# Mutations in an antibody Fv directed at a Hyphomicrobiales transporter

Target, a transporter from Hyphomicrobiales (possibly a single domain of it): MRFSARNILSGTILKVTRGATTAHVVVEVAPGRILTASITTEAVDDLDLRVGMAVAAVIKASDVMIAID

Starting Fv: VH: EVQLQESGPGLVKPGGSLSLSCAASGFTFSNFFMSWVRQTPERGLEWVAYIFQGGSTTYAPSTVKGRFTVSRDNAKNTLYLQMNSLTSEDTAVYYCAAIGYYNGKQVGYWGQGTLVTVSS VL: DIQMTQSPASLSASVGDRVTITCRASENIYKYLAWYQQKPGKSPKLLVYNAKTLQEGVPSRFSGSGSGTDFSLTISSLQPEDFATYYCQHEDSLPFTFGSGTKLEIK

A model of the two together, with the target as the first chain:
């Protein structure tokens, strides 16, 4: 499977928090670096996501914001 | 072919310290979520330390938090447990365990266990 | 922490019997439940994960069922090698906690 997204960050799931329709998946992509994904609870079920699972965070370039102080 | 081998048995006086190690072979160690599990006849099985694949994120339950420190060296395929301020309640068989998750499948390996005895 | 309540604590049965062991979680763990078998002097062996999925090499006489908070392990026709202690464990969130075990003994 191939994606047009420019940013693909390998990582490990640290936590899955399920709501009724929306789930939050916390991924460690480097030592001390985490990302939080907000996806459907159905997607968590379909992908069988769980703590300790190796995954990739896929981020469309247009969704990356740059900030400075 | 897969092996997890804990360091040999230990005898320690109350208040003392002990370091355990677990040597791994036959699988890609750095891809596995690693843990230490202890067992007594009275309390059964209890996870006492978890360490994620990268080695920087760890977890310890309240029963051992602050006393037990888990670490890993992915270059040496070795898992470690530092145990401090030991009491007789820490007497148990300690297992090294490895868990991997691939394409919805769980793969798990366990060592043979090593006895830690804390007594006067 | 999620508590796992396992029953019965012990069970006597004969070769050929059908037995069922139960496990209840104190809160919803979805399908994140594993079953382990442990024989005296040996380390635990994973039998079932995700409540119902048999680990490779596990005989088809073993089956897991349930979701949410109520789970069971069934052995459809006991064999001599099945006499052991069985543990459930949740894998929903850290810490992963175990049930107290069910000792299955020959009658």

All structures and binding effects reported here were predicted by computation, not measured in a laboratory.

## CDR-H2 and the light-chain loops

When H:G54L+H:G100R+H:V107T was applied to the starting Fv, predicted binding went up. (H: and L: mark the binder's heavy and light chains, each numbered sequentially; unprefixed residues belong to the target.) H:G54 had made no stable contact, whereas the leucine lay against E28 and A30, and L:L94 gained contact with V51. The mutations at H:100 and H:107 in CDR-H3 stayed clear of the target. Added nonpolar contact was a plausible cause, although no mutation was isolated. This variant became the parent.

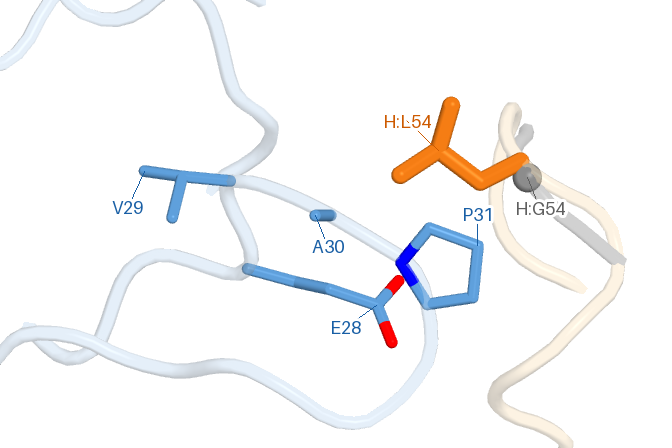
H:G54L beside target E28, V29, A30 and P31, with the old side chain gray, the new one orange and target residues blue. Throughout, dashed lines are the polar contacts of just the one model drawn; only those that persist from model to model count as bonds in the text.

Put simply, L:S93D left the binder sticking just as before in the model. The CDR-L3 serine had no stable partner, and the aspartate formed a salt bridge with K15. Exposed charge pairs often gain little over hydration, which may explain the result. The parent was retained.

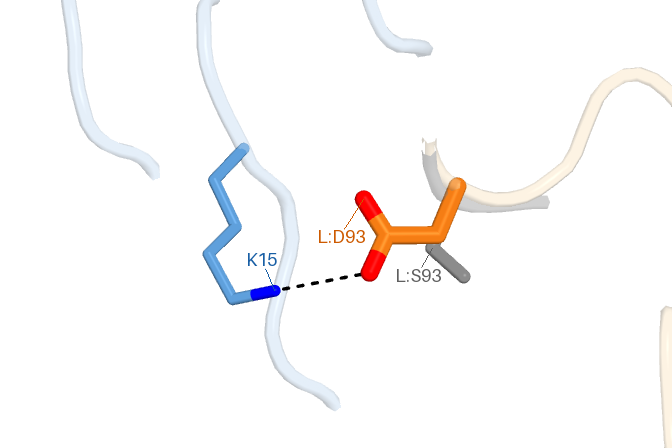
L:S93D with target K15.

Per the model, L:T53S probably left recognition of the target intact. Neither side chain engaged the target from this CDR-L2 position, so the lost methyl group appeared unimportant. The mutation was not kept.

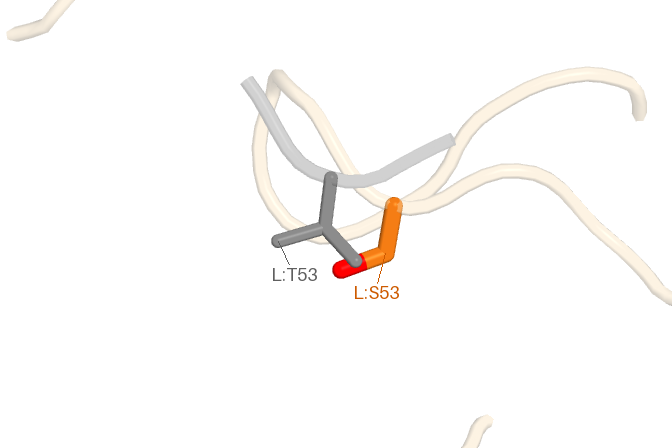
L:T53S, with no target residue near enough to be drawn.

With H:F33L+H:S56D+H:T57N+L:K31P applied, predicted binding stayed flat. H:D56 replaced a hydrogen bond to E28 with a like-charge approach, but stayed against P31 and bonded to the G32 backbone. H:N57 preserved the threonine's contacts with L14 and E28, while L:P31 gave up the salt bridge to D48. Contact with G52 was lost at H:33 and H:F52, and H:Y101 gained a main-chain hydrogen bond with A54. Gains and losses may have cancelled, and the parent stood.

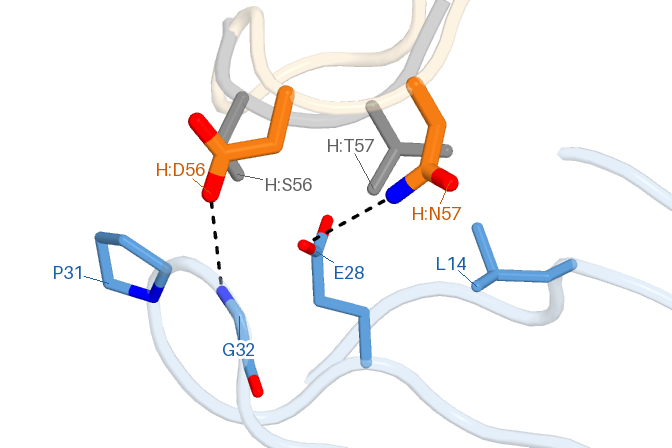
H:S56D and H:T57N with target L14, E28, P31 and G32.

## The light chain and CDR-H3 around R18, D48 and R50

L:Y30L+L:Y32D+L:F96L made the binder stick less tightly in the model and was discarded. L:Y32 had lain against R18 and R50 and hydrogen-bonded to R18 and the L49 backbone. The aspartate paired with R50 but brought negative charge near D48, which lost its bonds to L:K31 and L:N50. The leucines only grazed R18 and no longer reached V51, respectively. A new salt bridge apparently could not make up for the lost aromatic surface and polar contacts.

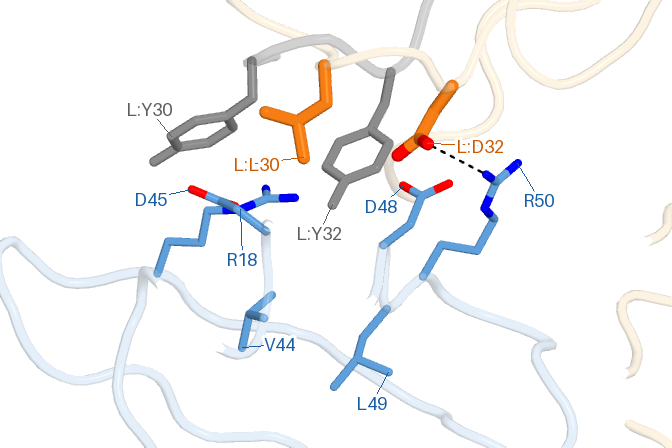
L:Y32D and L:Y30L with target R18, V44, D45, D48, L49 and R50.

Per the model, H:Y101F+H:G104R+L:Y30E+L:N50D probably preserved recognition. H:F101 still covered R50 and G52, though not M53, and H:R104 newly reached the D46 backbone. L:E30 stayed against R18 and L:D50 formed a salt bridge with R50, but they approached the like charges of D45 and D48, and L:Y32 lost its hydrogen bonds. On this surface of mixed charge, added acids seemed to bring repulsion along with attraction. The parent was unchanged.

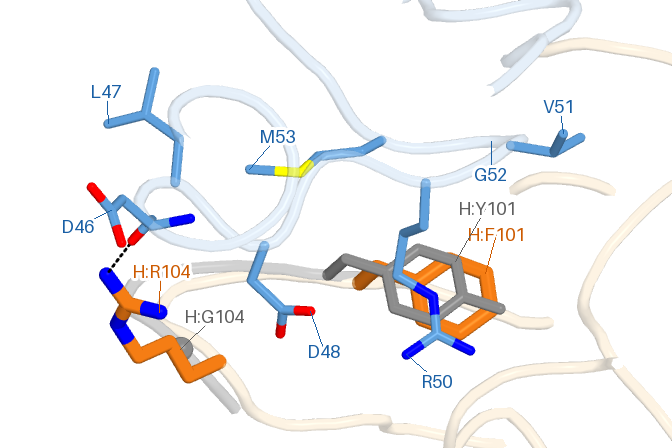
H:Y101F and H:G104R with target D46, D48, R50, G52 and M53.

## The heavy chain around L14, V51 and G52

When H:F33D+H:F52I+H:L54V+H:Q106N was applied, predicted binding fell sharply, and no reliable complex could be modelled. In the parent, H:F52 had covered L14, V51 and G52, H:L54 had met E28 and A30, and the other mutated residues had only brushed the target. Smaller side chains and a new charge near this nonpolar patch may have spoiled the fit. The variant was dropped.

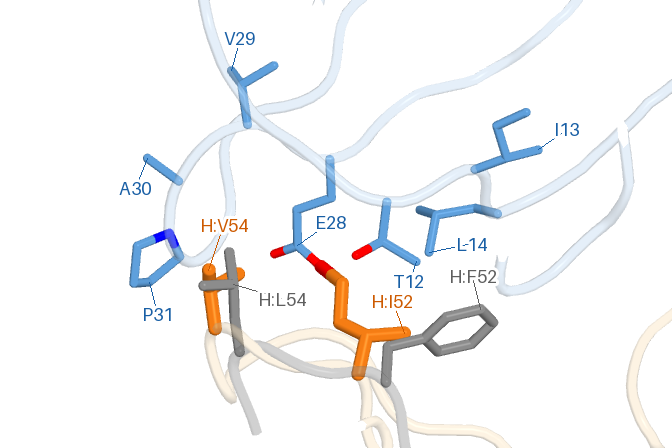
H:F52I and H:L54V with target T12, L14, E28 and A30.

Put simply, H:F52L+H:T57S+L:L94E made the binder stick far less tightly in the model, and it too was dropped. Its placement was too uncertain to assign contacts. The mutations removed the ring over L14, V51 and G52, trimmed a threonine that had touched L14, and put a charge where leucine had met V51. Each could have weakened the same hydrophobic patch.

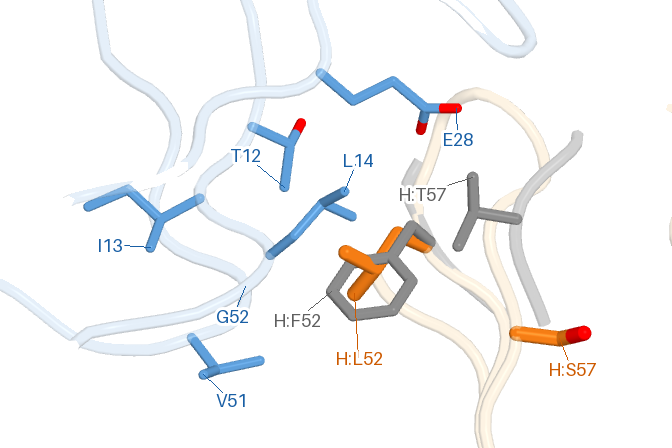
H:F52L and H:T57S with target T12, L14, E28, V51 and G52.

Per the model, H:F33L alone probably enhanced recognition, and it was carried forward. The CDR-H1 phenylalanine had only grazed G52, and the leucine made no stable contact. Elsewhere, L:Y32 lost its hydrogen bonds to R18 and the L49 backbone, and L:N50 its bond to D48. The contacts did not explain the gain.

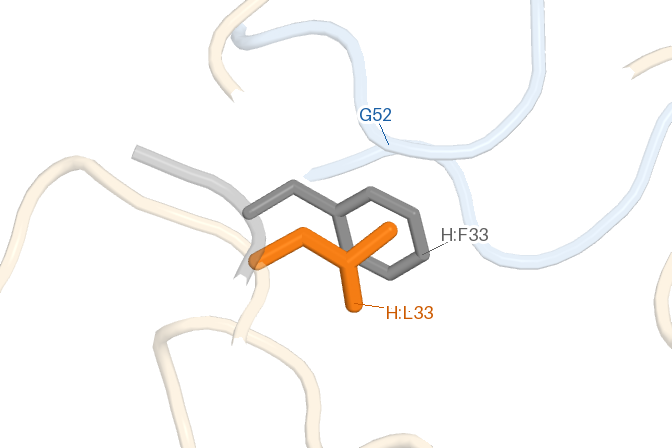
H:F33L with target G52.

## Aromatic positions and their neighbors in both chains

With H:F52Q+H:Q106T+L:Y32Q+L:E91L applied, predicted binding dropped steeply, and the variant was rejected. H:Q52 left the nonpolar patch for T12 and a hydrogen bond to E28, and L:L94 lost V51. L:Q32 bonded to R50 instead of D48, the tyrosine's partner in this parent, and L:L91 abolished a salt bridge to R50. H:106 remained marginal. Fresh contacts from H:L33 to G52 and H:Q53 to T12 evidently did not offset these losses.

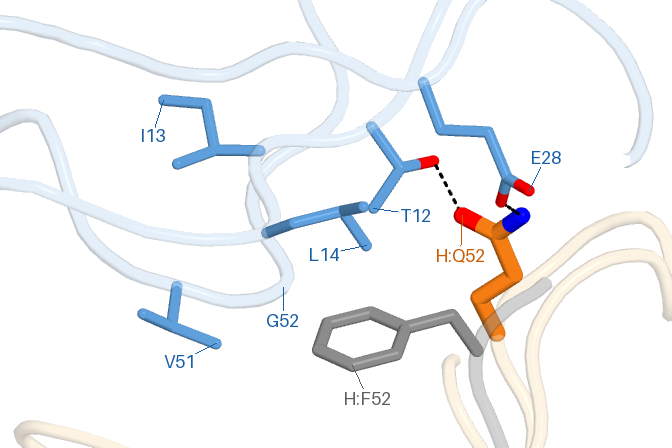
H:F52Q with target T12, L14, E28, V51 and G52.

H:L33F+H:R100G+L:I29V+L:F96W made the binder stick less tightly in the model and was not kept. The bulkier L:W96 only skimmed V51, against which phenylalanine had rested. H:F33 contacted G52, H:Q53 bonded to T12, and L:Y32 switched from D48 to R18, while H:100 and L:29 stayed off the target. Undoing H:F33L probably contributed, given its effect alone, and a poorer fit at L:96 may have added to the loss.

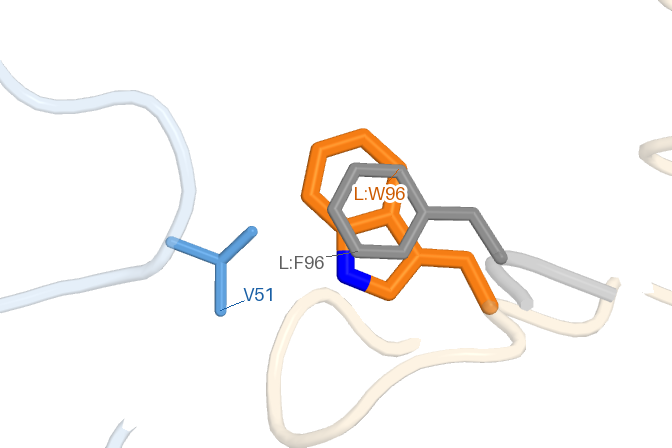
L:F96W with target V51.

Per the model, H:N31K+H:S56A+L:T53S+L:D92Y probably left recognition intact. H:A56 still touched L14 and hydrogen-bonded to E28 through its backbone, suggesting that the serine hydroxyl was dispensable. L:92 remained at the fringe of R18 and V51, and H:31 and L:53 made no stable contact. The parent was retained.

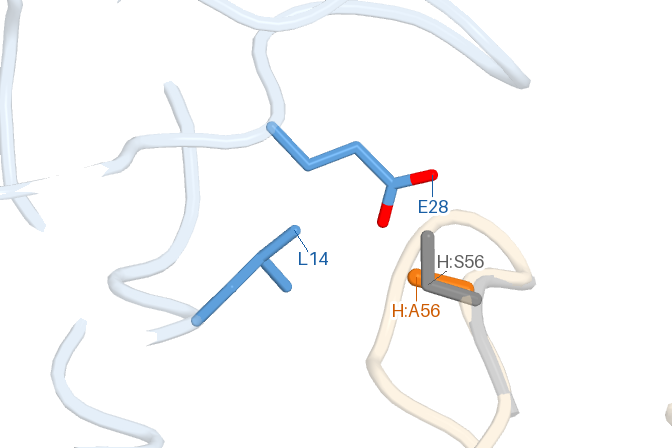
H:S56A with target L14 and E28.

When H:F52L+H:L54W+L:Y30E+L:K31Y was applied, predicted binding went far down, and the variant, which had no credible docked structure, was set aside. It altered the residues facing the L14 patch, E28 to A30, R18 and D48 all at once. L:Y30E and loss of L:K31 had each been tolerated in other combinations, which pointed tentatively to the CDR-H2 mutations.

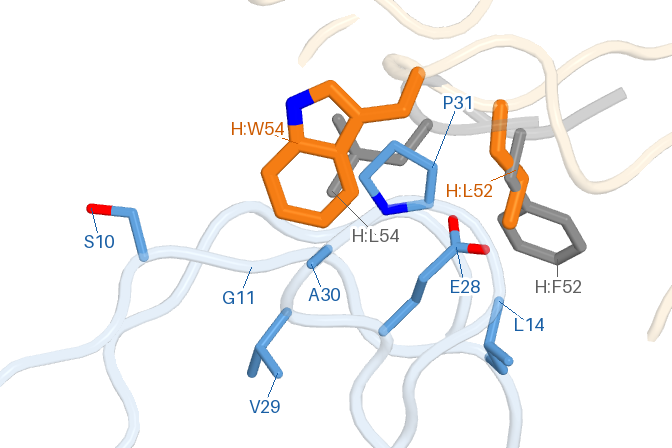
H:L54W and H:F52L with target L14, E28, V29, A30 and P31.

## CDR-H3, CDR-L3 and the rim of the interface

Put simply, H:T58K+H:Y101F+L:I29V+L:S93D made the binder stick more tightly in the model, and it became the parent. L:D93 replaced a glancing contact with V51 by a salt bridge to K15, and the L:E91 backbone gained a hydrogen bond to R50. H:F101 covered R50 and G52 as tyrosine had, while H:58 and L:29 stayed off the target. Because L:S93D alone had been neutral in an earlier parent, the gain could not be credited to its salt bridge alone.

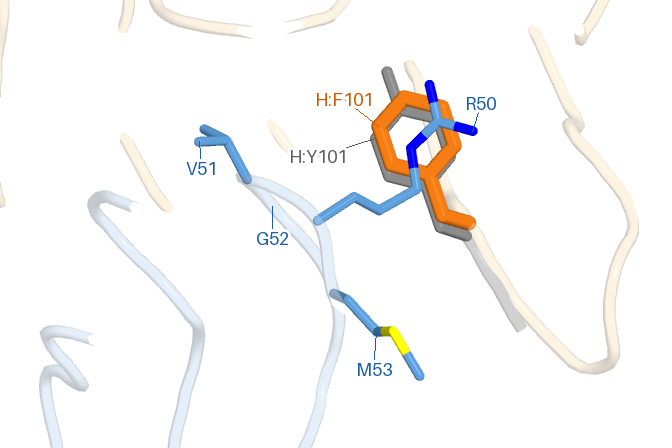
H:Y101F with target R50, V51, G52 and M53.

Per the model, H:F52D+H:F101S+L:Y30Q probably impaired recognition severely, and it was discarded. No dependable binding mode emerged. Rings that had covered the L14 patch, R50 and G52, and R18 all gave way to smaller polar groups, presumably removing much of the complementary surface.

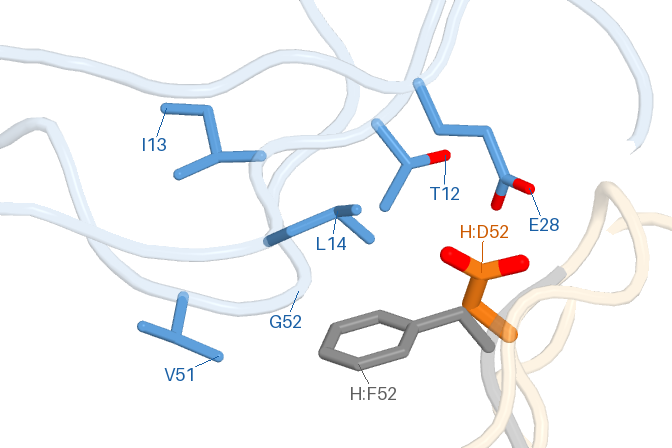
H:F52D, laid onto the parent's pose, with target T12, L14, E28, V51 and G52.

With H:G55Y applied, predicted binding went down, so the glycine stayed. It had lightly touched E28, whereas the tyrosine rested on P31. The added contact did not explain the loss; the CDR-H2 turn may need a backbone geometry that glycine adopts most easily.

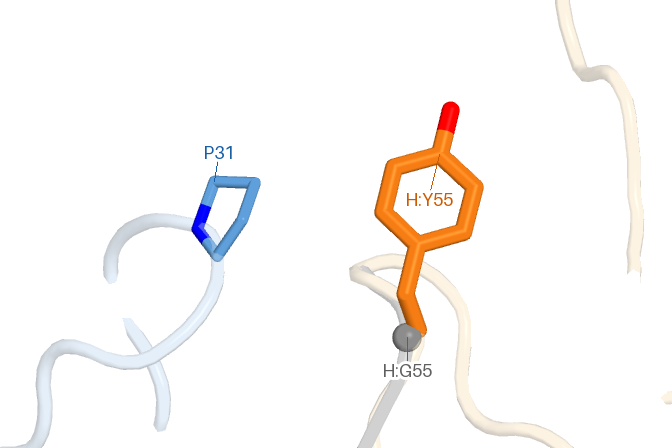
H:G55Y with target P31.

H:L54F+H:F101Y+L:Y32E made the binder stick much less tightly in the model and was rejected. H:F54 extended the leucine's contacts to P31, and H:Y101 added M53 and a main-chain bond with A54. However, L:E32, while pairing with R50, replaced a hydrogen bond to D48 with a like-charge approach. The bonds from H:Q53 to the G52 backbone and from the L:E91 backbone to R50 also disappeared. As with L:Y32D, an acid beside D48 was a plausible liability.

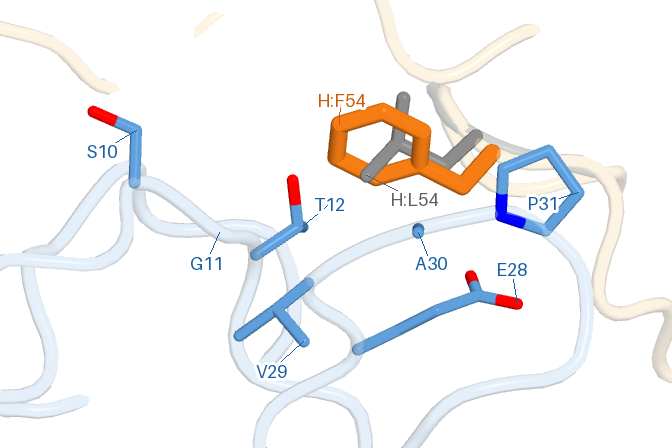
H:L54F with target T12, E28, V29, A30 and P31.

Per the model, H:K58T+H:F101Y+L:D92Y probably impaired recognition, and the parent was retained. L:Y92, where aspartate had been marginal, lay against R18 and bonded to the target backbone at V16 and R18. H:Y101 added M53, and H:58 remained out of contact. L:Y32 traded D48 for R18 and the L49 backbone, and L:E91 lost its backbone bond to R50. The reversions at H:58 and H:101 may have outweighed the new contacts, but neither was tested alone.

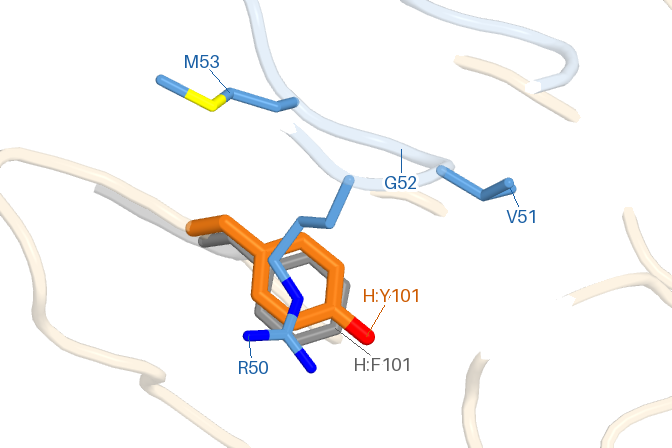
H:F101Y with target R50, V51, G52 and M53.

## The resulting Fv

The best design carried H:F33L+H:G54L+H:T58K+H:G100R+H:Y101F+H:V107T+L:I29V+L:S93D. It was predicted to bind far better than the starting Fv, with moderate confidence in the modelled interface.

Final Fv: VH: EVQLQESGPGLVKPGGSLSLSCAASGFTFSNFLMSWVRQTPERGLEWVAYIFQLGSTKYAPSTVKGRFTVSRDNAKNTLYLQMNSLTSEDTAVYYCAAIRFYNGKQTGYWGQGTLVTVSS VL: DIQMTQSPASLSASVGDRVTITCRASENVYKYLAWYQQKPGKSPKLLVYNAKTLQEGVPSRFSGSGSGTDFSLTISSLQPEDFATYYCQHEDDLPFTFGSGTKLEIK

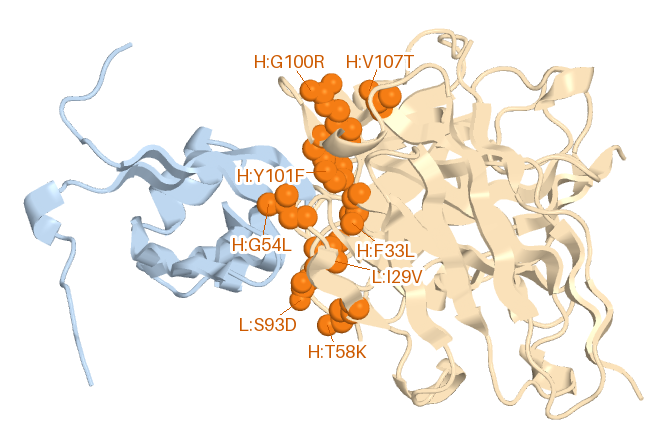
The whole final complex, with the target pale blue, the binder pale orange and side chains that differ from the start as orange spheres.

## What the target wants from a binder

The predictions favored hydrophobic cover over L14, V51 and G52, centered on phenylalanine at H:52. Every variant that replaced this ring fared far worse, although each carried other mutations too. The better designs paired it with leucine at H:54 against E28 to A30, glycine at H:55 and leucine at L:94 against V51, and they kept phenylalanine at L:96. H:Q53 supplied a hydrogen bond to the G52 backbone, and a small residue at H:56 sufficed beside L14 and E28. Leucine was preferred to phenylalanine at H:33, for reasons the contacts did not reveal.

Around R50, the models favored aromatic rings at H:101 and L:32, with phenylalanine and tyrosine respectively in the best design, together with an acid at L:91 and a neutral polar partner at L:50. L:Y30 covered R18, while L:K31 and L:D93 complemented D48 and K15. These outer contacts seemed less decisive, since each could be altered in some variant without a predicted change in binding.

The predictions argued against removing the central rings, placing an acid at L:32 beside D48 or at L:94 beside V51, and adding aromatic bulk at H:54 or H:55. Only the H:55 case was isolated. A new contact or salt bridge did not by itself signal stronger predicted binding.